Interviewer: Which surface of the target, phosphoglycolate phosphatase, does this nanobody cover?

Designer: A short strand and the helices and loops around it, where hydrophobic side chains lie among charged ones. All structures and outcomes here are computed, with nothing measured at the bench.

Interviewer: The target sequence is: MNKYKVILFDLDGTLSDPKVGITKSVQYALHKMGIFEPDIDKLEGFIGPPLQVSFTEYYNFNEANSQKAINLYRERFKEKGMFENELYLNIPLLLESLIEQGNALVVATSKPTVFSEQILKHFNIDQYFELIVGSNLDGTRASKTEIIQYILDTYTEFKLGDFIMIGDRKHDIIGSNNTGIDSIGVTYGYGSFEELKHSNPTFIVDTVEQLKDILMGSKVK

The starting nanobody is: QVQLVESGGGLVQPGGSLRLSCVASGFTYDSSYYYAMGWFRQAPGKEREGLSRINLNNFPFTSYSDSVKGRFTISRDNAKNTVYLQMNSLKPEDTAVYYCARLDVNPREDITEYYWGQGTQVTVSS

Here is the predicted structure of the unmutated complex.
């Protein structure tokens, strides 16, 4: 017997590992703006949050410079970065199991909807998701709070307790808390255990199998 | 021109049953959209309450609010462009105007659009 009827998944760092694509596209944008960062590992903080938030936080860009960087990022991301990406082990099996159980699956990502759809189709997992909700290309609806609220507005026959958000970064957990739904922080992505714990998730898990155990009503730690 | 037409309302005793129908016409299909149809109700002086919905796309989901789960069943007949609500074990608190709704969603275009029928009255009283 499962508790959660509608399961929201982040994409980056949760369903797939986008490190090469995202970090090399950020590196390309920074280089074009006169900032040389040769170590893509230092750019891992860009994996998850909206790009505008990350450029502001890490490089103190104002709105105009953040938009310029985003446009440059997208030059490389559209052609290469989108496909420099790999599914985490056992994700398709998890999605199949949840569909068999009767859960509604939804993608809730800061990545633009148009790119998210293409990535999910590339992995041949788009068919498992009833709805794919990302940001708009113009930068609107970019926060996880806004994205989760958009999804909640399409499922008005459910109570807030029927929803759970799954993500690897603090913004996933904060967005869940702001909208009043439960959350699972996954440590196999790009947020540290401490980052996730500090944001007060409902659960923290280390593996896709542990994630499956919670979502299918199996015993968990 | 899009249109939703409900039928099947009326007066019923507590514990009784009714079956509502909603016929949809004038809608087009675009594969980039998520489409659903569902049922809402509104009692006088209260906010409209979502009860149930069913996906219209190839991967079918049905969902129910807790207030009607186990008593109401949504179904569809694609050949007739019709969605049904079978309402069993009716209670006085189920008295309301029942609306068929269609939801067309395209997150890529930032579109969430509701289309509404005229409503049909359901009255549960002894």
């Amino acid at each position: 017997m499962n508790k959660y009827k509608v399961i929201l998944f982040d994409l980056d760092g949760t369903l797939s590992d986008p490190k090469v694509g995202i970090t090399k596209s950020v590196q390309y944008a920074l280089h074009k703006m006169g900032i040389f960062e040769p170590d893509i590992d230092k750019l891992e903080g860009f994996i998850g949050p909206p790009l505008q938030v990350s450029f502001t936080e890490y490089y103190n860009f104002n709105e105009a410079n953040s938009q310029k960087a985003i446009n440059l990022y997208r030059e490389r991301f559209k052609e290469k970065g989108m496909f420099e990406n790999e599914l985490y082990l056992n994700i398709p099996l998890l999605l199949e199991s949840l569909i068999e159980q009767g859960n509604a699956l939804v993608v809730a990502t800061s990545k633009p909807t148009v790119f998210s759809e293409q990535i999910l189709k590339h992995f041949n997992i788009d068919q498992y998701f009833e709805l794919i909700v990302g940001s708009n290309l113009d930068g609107t609806r970019a926060s996880k709070t806004e994205i989760i609220q958009y999804i909640l507005d399409t499922y008005t026959e459910f109570k807030l307790g029927d929803f759970i958000m799954i993500g690897d970064r603090k913004h996933d957990i904060i967005g869940s808390n702001n909208t009043g739904i439960d959350s699972i922080g996954v440590t196999y992505g790009y947020g540290s255990f401490e980052e996730l714990k500090h944001s007060n998730p409902t659960f923290i898990v280390d593996t896709v199998e542990q994630l499956k155990d919670i979502l299918m009503g199996s015993k968990v730690k | 021109q899009v249109q939703l037409v409900e039928s099947g309302g009326g007066l019923v005793q507590p514990g009784g049953s009714l079956r509502l129908s909603c016929v949809a016409s004038g809608f087009t299909y675009d594969s980039s959209y998520y489409y659903a149809m569902g049922w809402f109700r509104q009692a006088p002086g209260k906010e409209r309450e979502g009860l149930s919905r069913i996906n219209l796309n190839n991967f079918p989901f049905t969902s129910y609010s807790d207030s009607v789960k186990g008593r109401f069943t949504i179904s569809r007949d694609n050949a007739k462009n019709t969605v049904y609500l079978q309402m069993n074990s009716l209670k006085p608190e189920d008295t309301a105007v029942y609306y068929c709704a269609r939801l067309d969603v395209n997150p890529r275009e930032d579109i969430t659009e509701y289309y509404w029928g005229q409503g049909t009255q359901v009255t549960v009283s002894s």

Numbering runs sequentially along each chain, without an antibody scheme. What does Pro107→Leu, in CDR3, do to affinity?

Designer: It lowers predicted affinity sharply. The proline nestles against the target's Leu131, Val133 and Tyr150, and its backbone hydrogen-bonds to Arg141. Leucine yields no reliable binding pose, perhaps because the ring both shapes the loop and fits this patch.

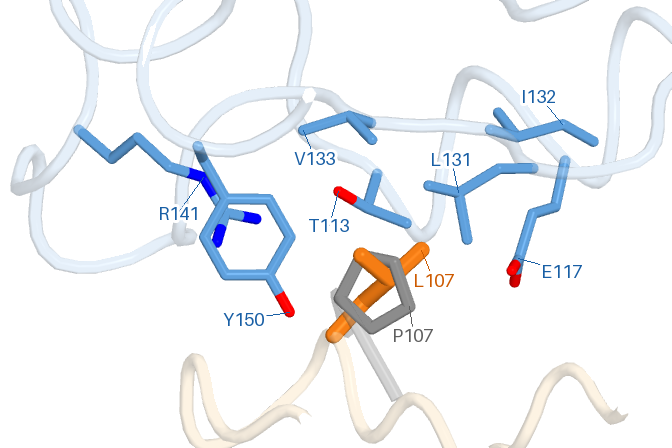
Pro107→Leu, with the old side chain gray, the new one orange, and target residues including Leu131, Val133 and Tyr150 blue. These views use one predicted model apiece and draw its polar contacts as dashes; the discussion ignores those that don't recur across predictions.

Interviewer: Does Asn55→Leu, in CDR2, make the association less stable?

Designer: Yes, the modelled association weakens. Asn55 rests against the target's Glu130, and the mutant's placement is uncertain. A hydrocarbon side chain may be a poor neighbour for that carboxylate.

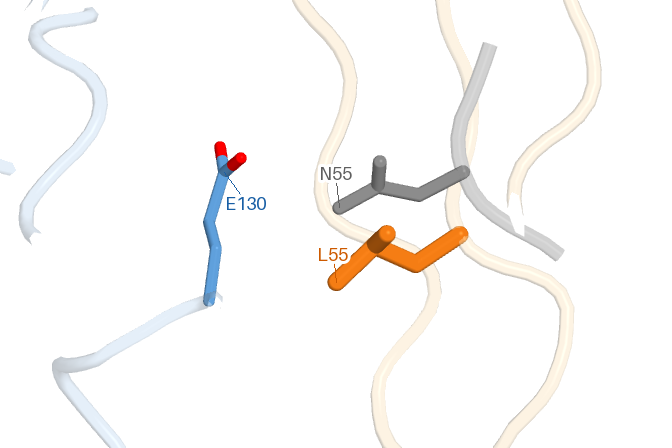
Asn55→Leu beside the target's Glu130.

Interviewer: Rate Pro107→Gln: helps, hurts, or neutral?

Designer: It hurts predicted binding. The new contacts are unclear, but flexible, polar glutamine seems a poor substitute for a compact ring on a hydrophobic patch.

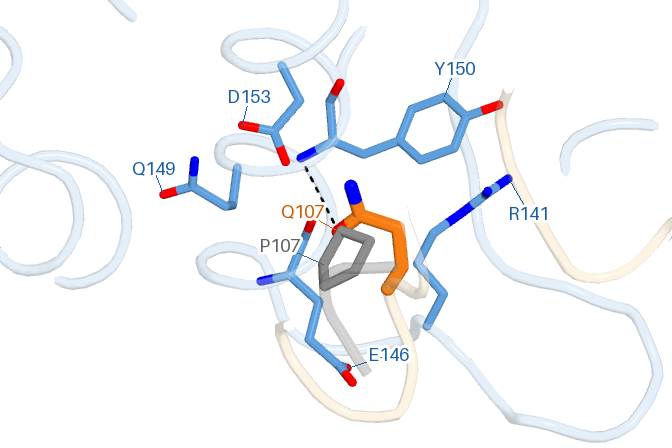
Pro107→Gln, with the old binder overlaid on the new pose, near the target's Arg141, Gln149 and Tyr150.

Interviewer: How does Asp110→Ser, in CDR3, affect affinity?

Designer: Computed affinity falls. Asp110 forms a salt bridge with the target's Arg141, which neutral serine cannot reproduce. That is a plausible cause, though no dependable pose confirms it.

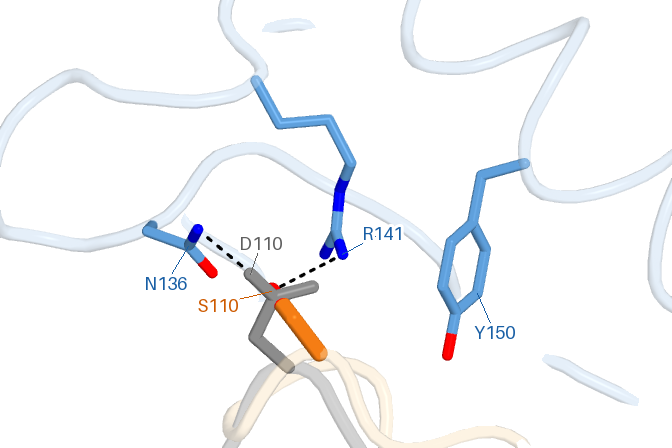
Asp110→Ser with the target's Asn136, Arg141 and Tyr150.

Interviewer: Do Leu103→Gly and Thr112→Ser, both in CDR3, destabilize the complex?

Designer: Yes, the predicted complex is far less stable, and its geometry is uncertain. Leu103 lies against the target's Thr154, while Thr112 hydrogen-bonds to its Tyr150. Both mutations remove packing surface, and glycine may loosen the loop, but their effects cannot be separated.

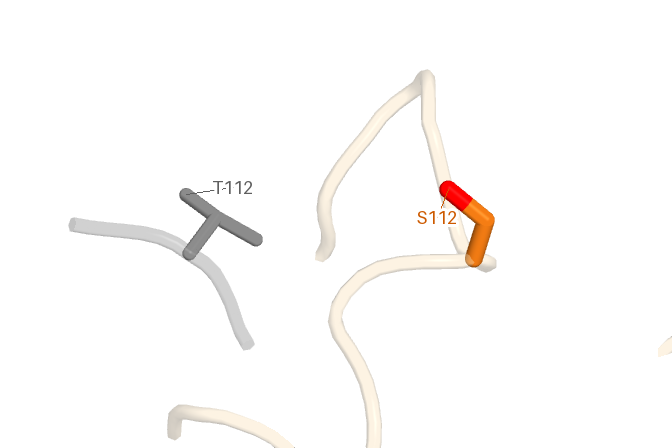
Thr112→Ser, with the old binder overlaid on the new pose and no target residue close enough to draw.

Interviewer: Does Thr112→Ile help, hurt, or do neither?

Designer: It helps predicted binding greatly. The hydrogen bond to the target's Tyr150 gives way to packing against Tyr150, Asp153 and Thr154. Isoleucine keeps threonine's branching but adds nonpolar surface, which this helix face appears to prefer. The binder's Tyr34 also gains a hydrogen bond to the target's Glu117. This variant replaces the starting design as the parent sequence.

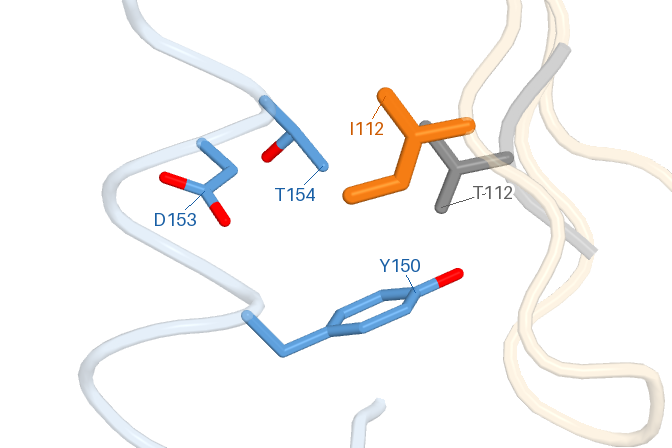
Thr112→Ile with the target's Tyr150, Asp153 and Thr154.

Interviewer: What do Arg108→Glu and Tyr114→Phe, both in CDR3, do to affinity?

Designer: They lower it in the prediction. Position 108 still touches the target's Thr113 and Val114, but loses its salt bridge to Glu117 and now carries a like charge. Phe114 stays against the target's Thr156, without tyrosine's hydrogen bonds to that residue and the Thr154 backbone. The binder's Asn55 and Pro107 also lose some packing. Either mutation could be responsible.

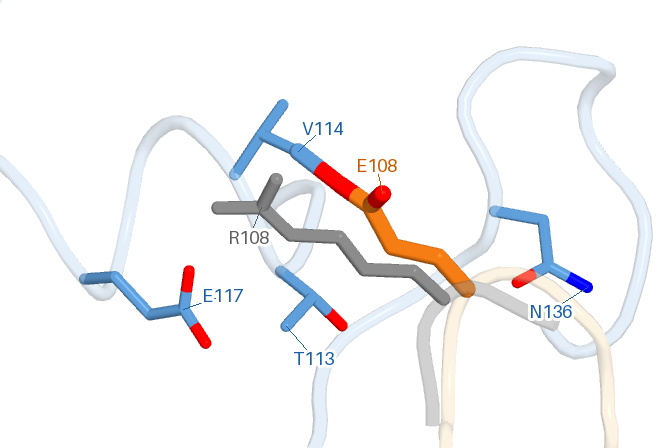
Arg108→Glu with the target's Thr113, Val114 and Glu117.

Interviewer: Is the association less stable with Asn106→Thr and Ile111→Glu, in the same loop?

Designer: Yes, it is predicted to be much less stable. Asn106 only grazes the target's Tyr150, and Ile111 hydrogen-bonds to it through the backbone. With no trustworthy mutant pose, those contacts don't explain so large a loss.

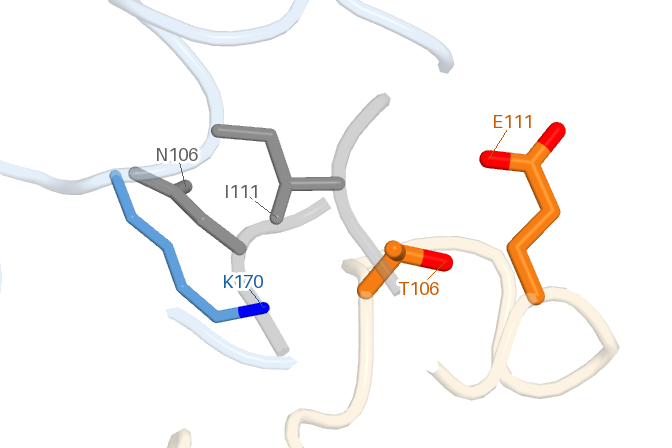
Asn106→Thr and Ile111→Glu, with the old binder overlaid on the new pose, near the target's Lys170.

Interviewer: Rate Tyr34→His, in CDR1, together with Arg108→Glu.

Designer: The pair hurts modelled binding badly and leaves the placement unresolved. In the parent sequence, both residues engage the target's Glu117, and Tyr34 also lies against its Glu130 and Leu131. Disturbing both partners of Glu117 may be costly, but neither mutation is isolated.

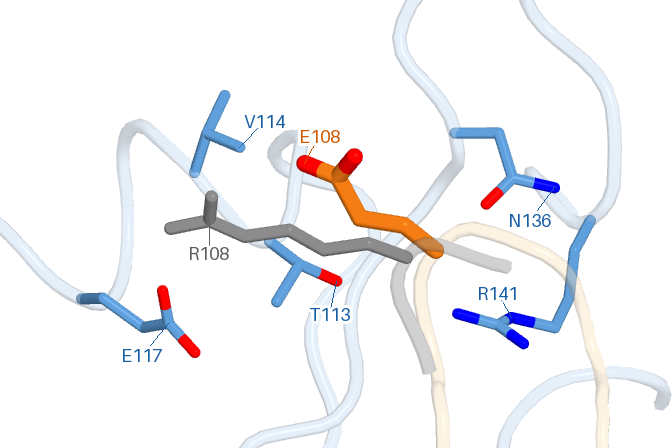
Arg108→Glu amid the target's Val114, Glu117 and Arg141.

Interviewer: What happens to affinity with Tyr34→Phe and Tyr114→Phe?

Designer: It is expected to drop. Each mutation removes a hydroxyl. Phe34 keeps its packing but loses the bond to the target's Glu117, while Phe114 loses its hydrogen bonds and merely brushes the target. Elsewhere, the binder's Asn55 gains a hydrogen bond to Glu130, and its Asp110 loses one to the target's Asn136. At least one hydroxyl probably matters.

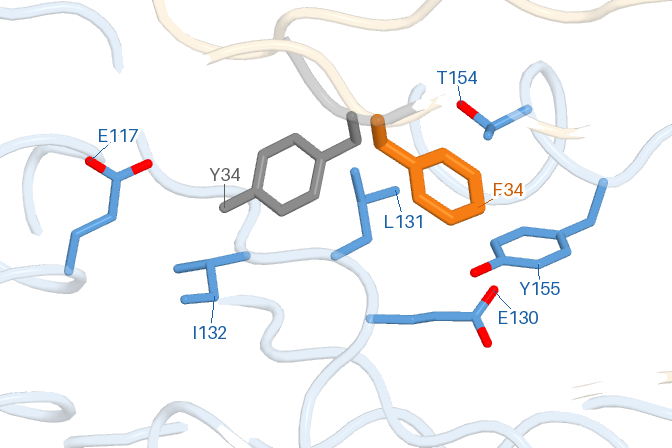
Tyr34→Phe with the target's Glu117, Glu130 and Leu131.

Interviewer: Does Arg108→Tyr make the association less stable?

Designer: Yes, computed stability falls steeply. Tyrosine still contacts the target's Thr113 and Val114 and even hydrogen-bonds to Glu117, but the salt bridge disappears, as does the bond from the binder's Tyr34. Other contacts shift, including a new salt bridge from the binder's Arg53 to Glu130. The likely lesson is that Glu117 favors a positive partner.

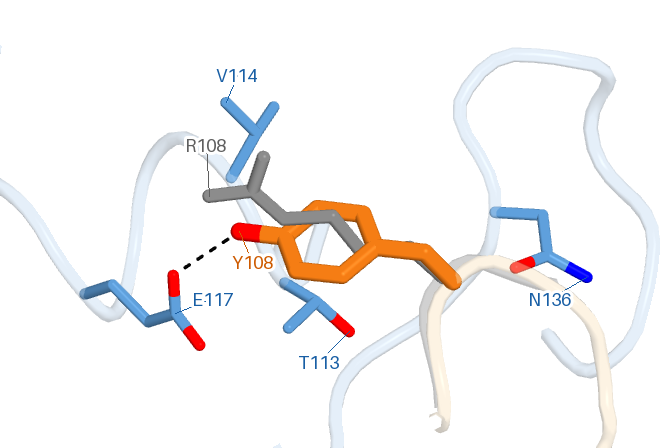
Arg108→Tyr with the target's Thr113, Val114 and Glu117.

Interviewer: Tyr34→His with Phe59→Pro, in CDR2: helpful, harmful, or neutral?

Designer: Very harmful to predicted binding, with no convincing pose. Phe59 leans on the target's Gln127, and proline removes that aromatic ring while constraining the backbone. Histidine may also disturb the contacts at position 34. Both trials containing it fare badly, but each includes another mutation.

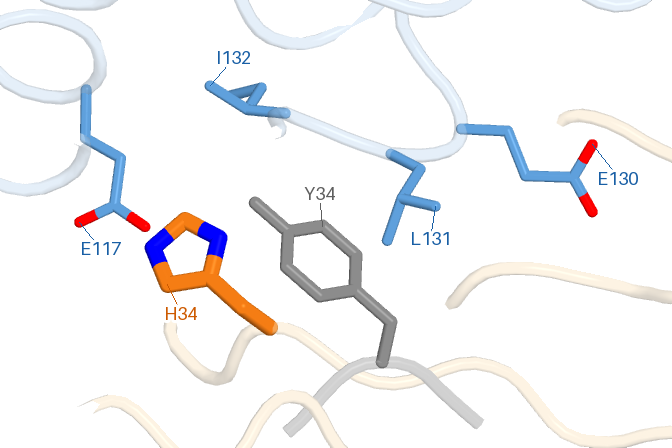
Tyr34→His with the target's Glu117, Glu130 and Leu131.

Interviewer: What does Pro107→Phe do to affinity?

Designer: Predicted affinity plunges, and the binder cannot be placed reliably. Since leucine and glutamine also lose, the target patch at Leu131, Val133 and Tyr150 seems to need proline's shape or rigidity, beyond simple hydrophobicity.

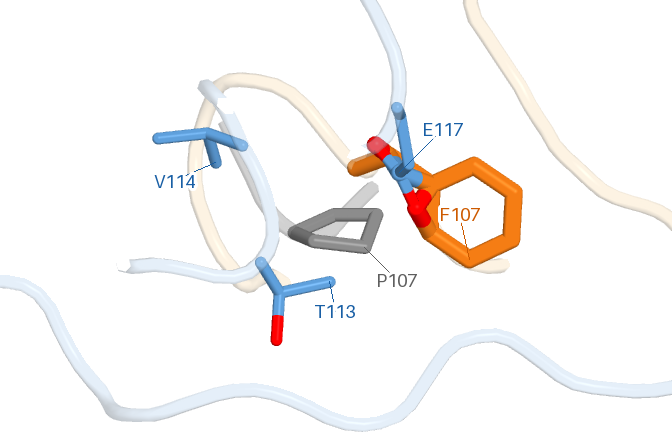
Pro107→Phe, with the old binder overlaid on the new pose, near the target's Thr113, Val114 and Glu117.

Interviewer: Does Arg53→Ile, in CDR2, destabilize the association?

Designer: Yes, severely, according to the prediction. Arg53 forms a salt bridge with the target's Glu157, hydrogen-bonds to the Thr154 backbone and lies along Tyr155. The mutant pose is uncertain, but isoleucine's lack of reach, charge and side-chain donors probably explains the loss.

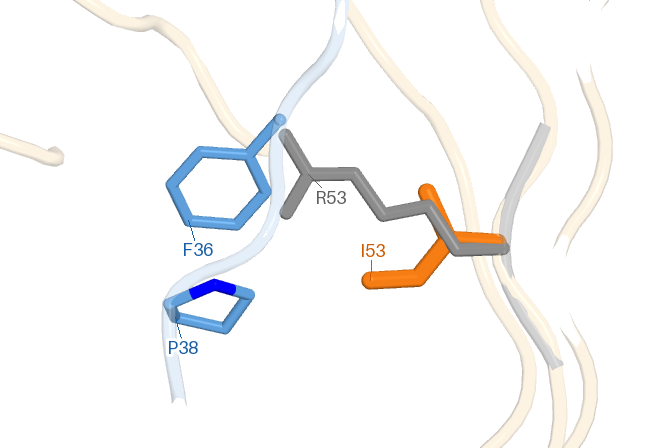
Arg53→Ile, with the old binder overlaid on the new pose, near the target's Phe36 and Pro38.

Interviewer: How would you rate Leu103→Ile?

Designer: It helps modelled binding and joins Ile112 in the parent sequence. Isoleucine touches the target's Thr154 more lightly than leucine does, so direct packing doesn't explain the gain. The binder's Tyr114 adds a hydrogen bond to the target's Asp153 backbone, suggesting that the altered branching helps the loop settle.

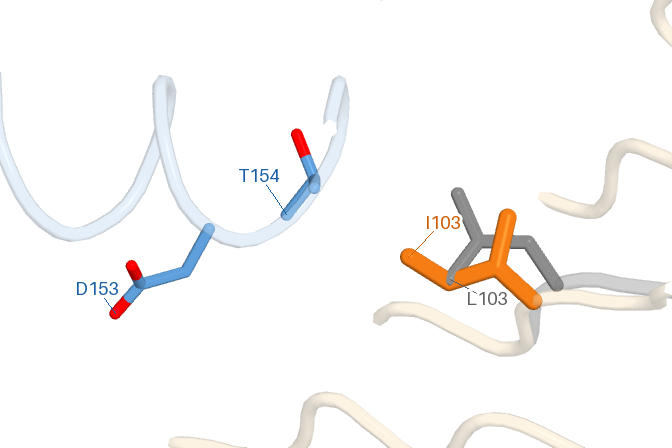
Leu103→Ile with the target's Asp153 and Thr154.

Interviewer: What do Tyr34→Val and the CDR2 mutation Pro60→Arg do to affinity?

Designer: They raise predicted affinity, and both are kept. Val34 retains contact with the target's Leu131 but gives up Glu117 and Glu130. Pro60 has no consistent partner, whereas Arg60 skims the target's Glu96, Ile99 and Gln127. The binder's Asn55 gains a hydrogen bond to Glu130, and its Phe61 gains packing against the target's Phe129. CDR2 may sit better, though neither mutation earns the credit alone.

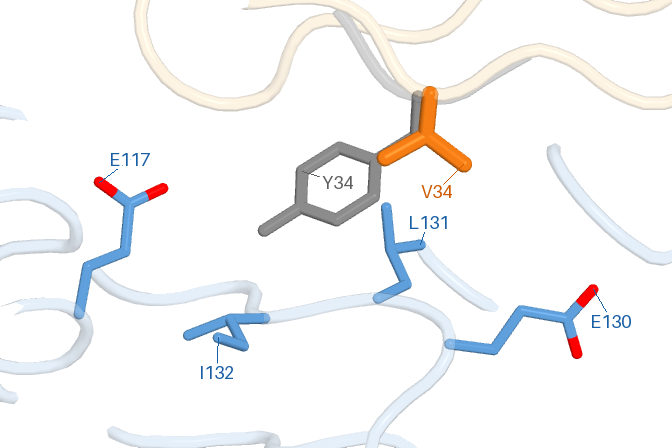
Tyr34→Val with the target's Glu117, Glu130 and Leu131.

Interviewer: Which design is best overall?

Designer: The one carrying Tyr34→Val, Pro60→Arg, Leu103→Ile and Thr112→Ile. It is predicted to bind far better than the start, with a confidently modelled interface. Its sequence is: QVQLVESGGGLVQPGGSLRLSCVASGFTYDSSYVYAMGWFRQAPGKEREGLSRINLNNFRFTSYSDSVKGRFTISRDNAKNTVYLQMNSLKPEDTAVYYCARIDVNPREDIIEYYWGQGTQVTVSS

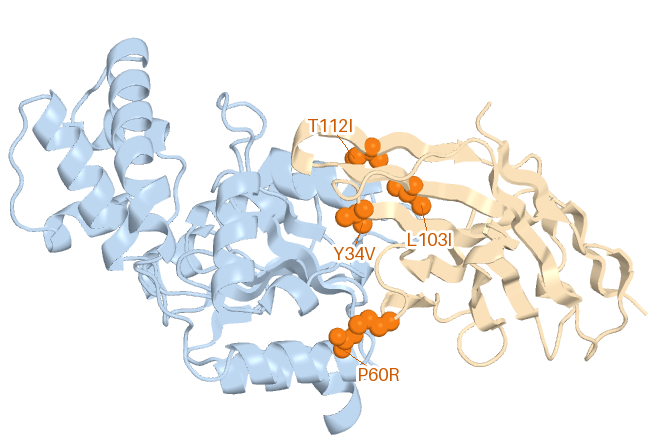
The final complex, with the target pale blue, the binder pale orange, and side chains that differ from the start as orange spheres.

Interviewer: So what does this target want from a binder?

Designer: The predictions favor proline at binder position 107, against the target's Leu131, Val133 and Tyr150, and branched hydrophobic isoleucines at 103 and 112, by the helix carrying Thr154. Around that core they favor complementary charges: the binder's Arg53, Arg108 and Asp110 facing the target's Glu157, Glu117 and Arg141, respectively.

They also favor polar Asn55 and, less certainly, the hydroxyl of the binder's Tyr114. Position 34 can do without an aromatic ring, at least when valine comes with Arg60. The changes they disfavor are replacing Pro107, removing those charges, and trimming positions 103 and 112 together.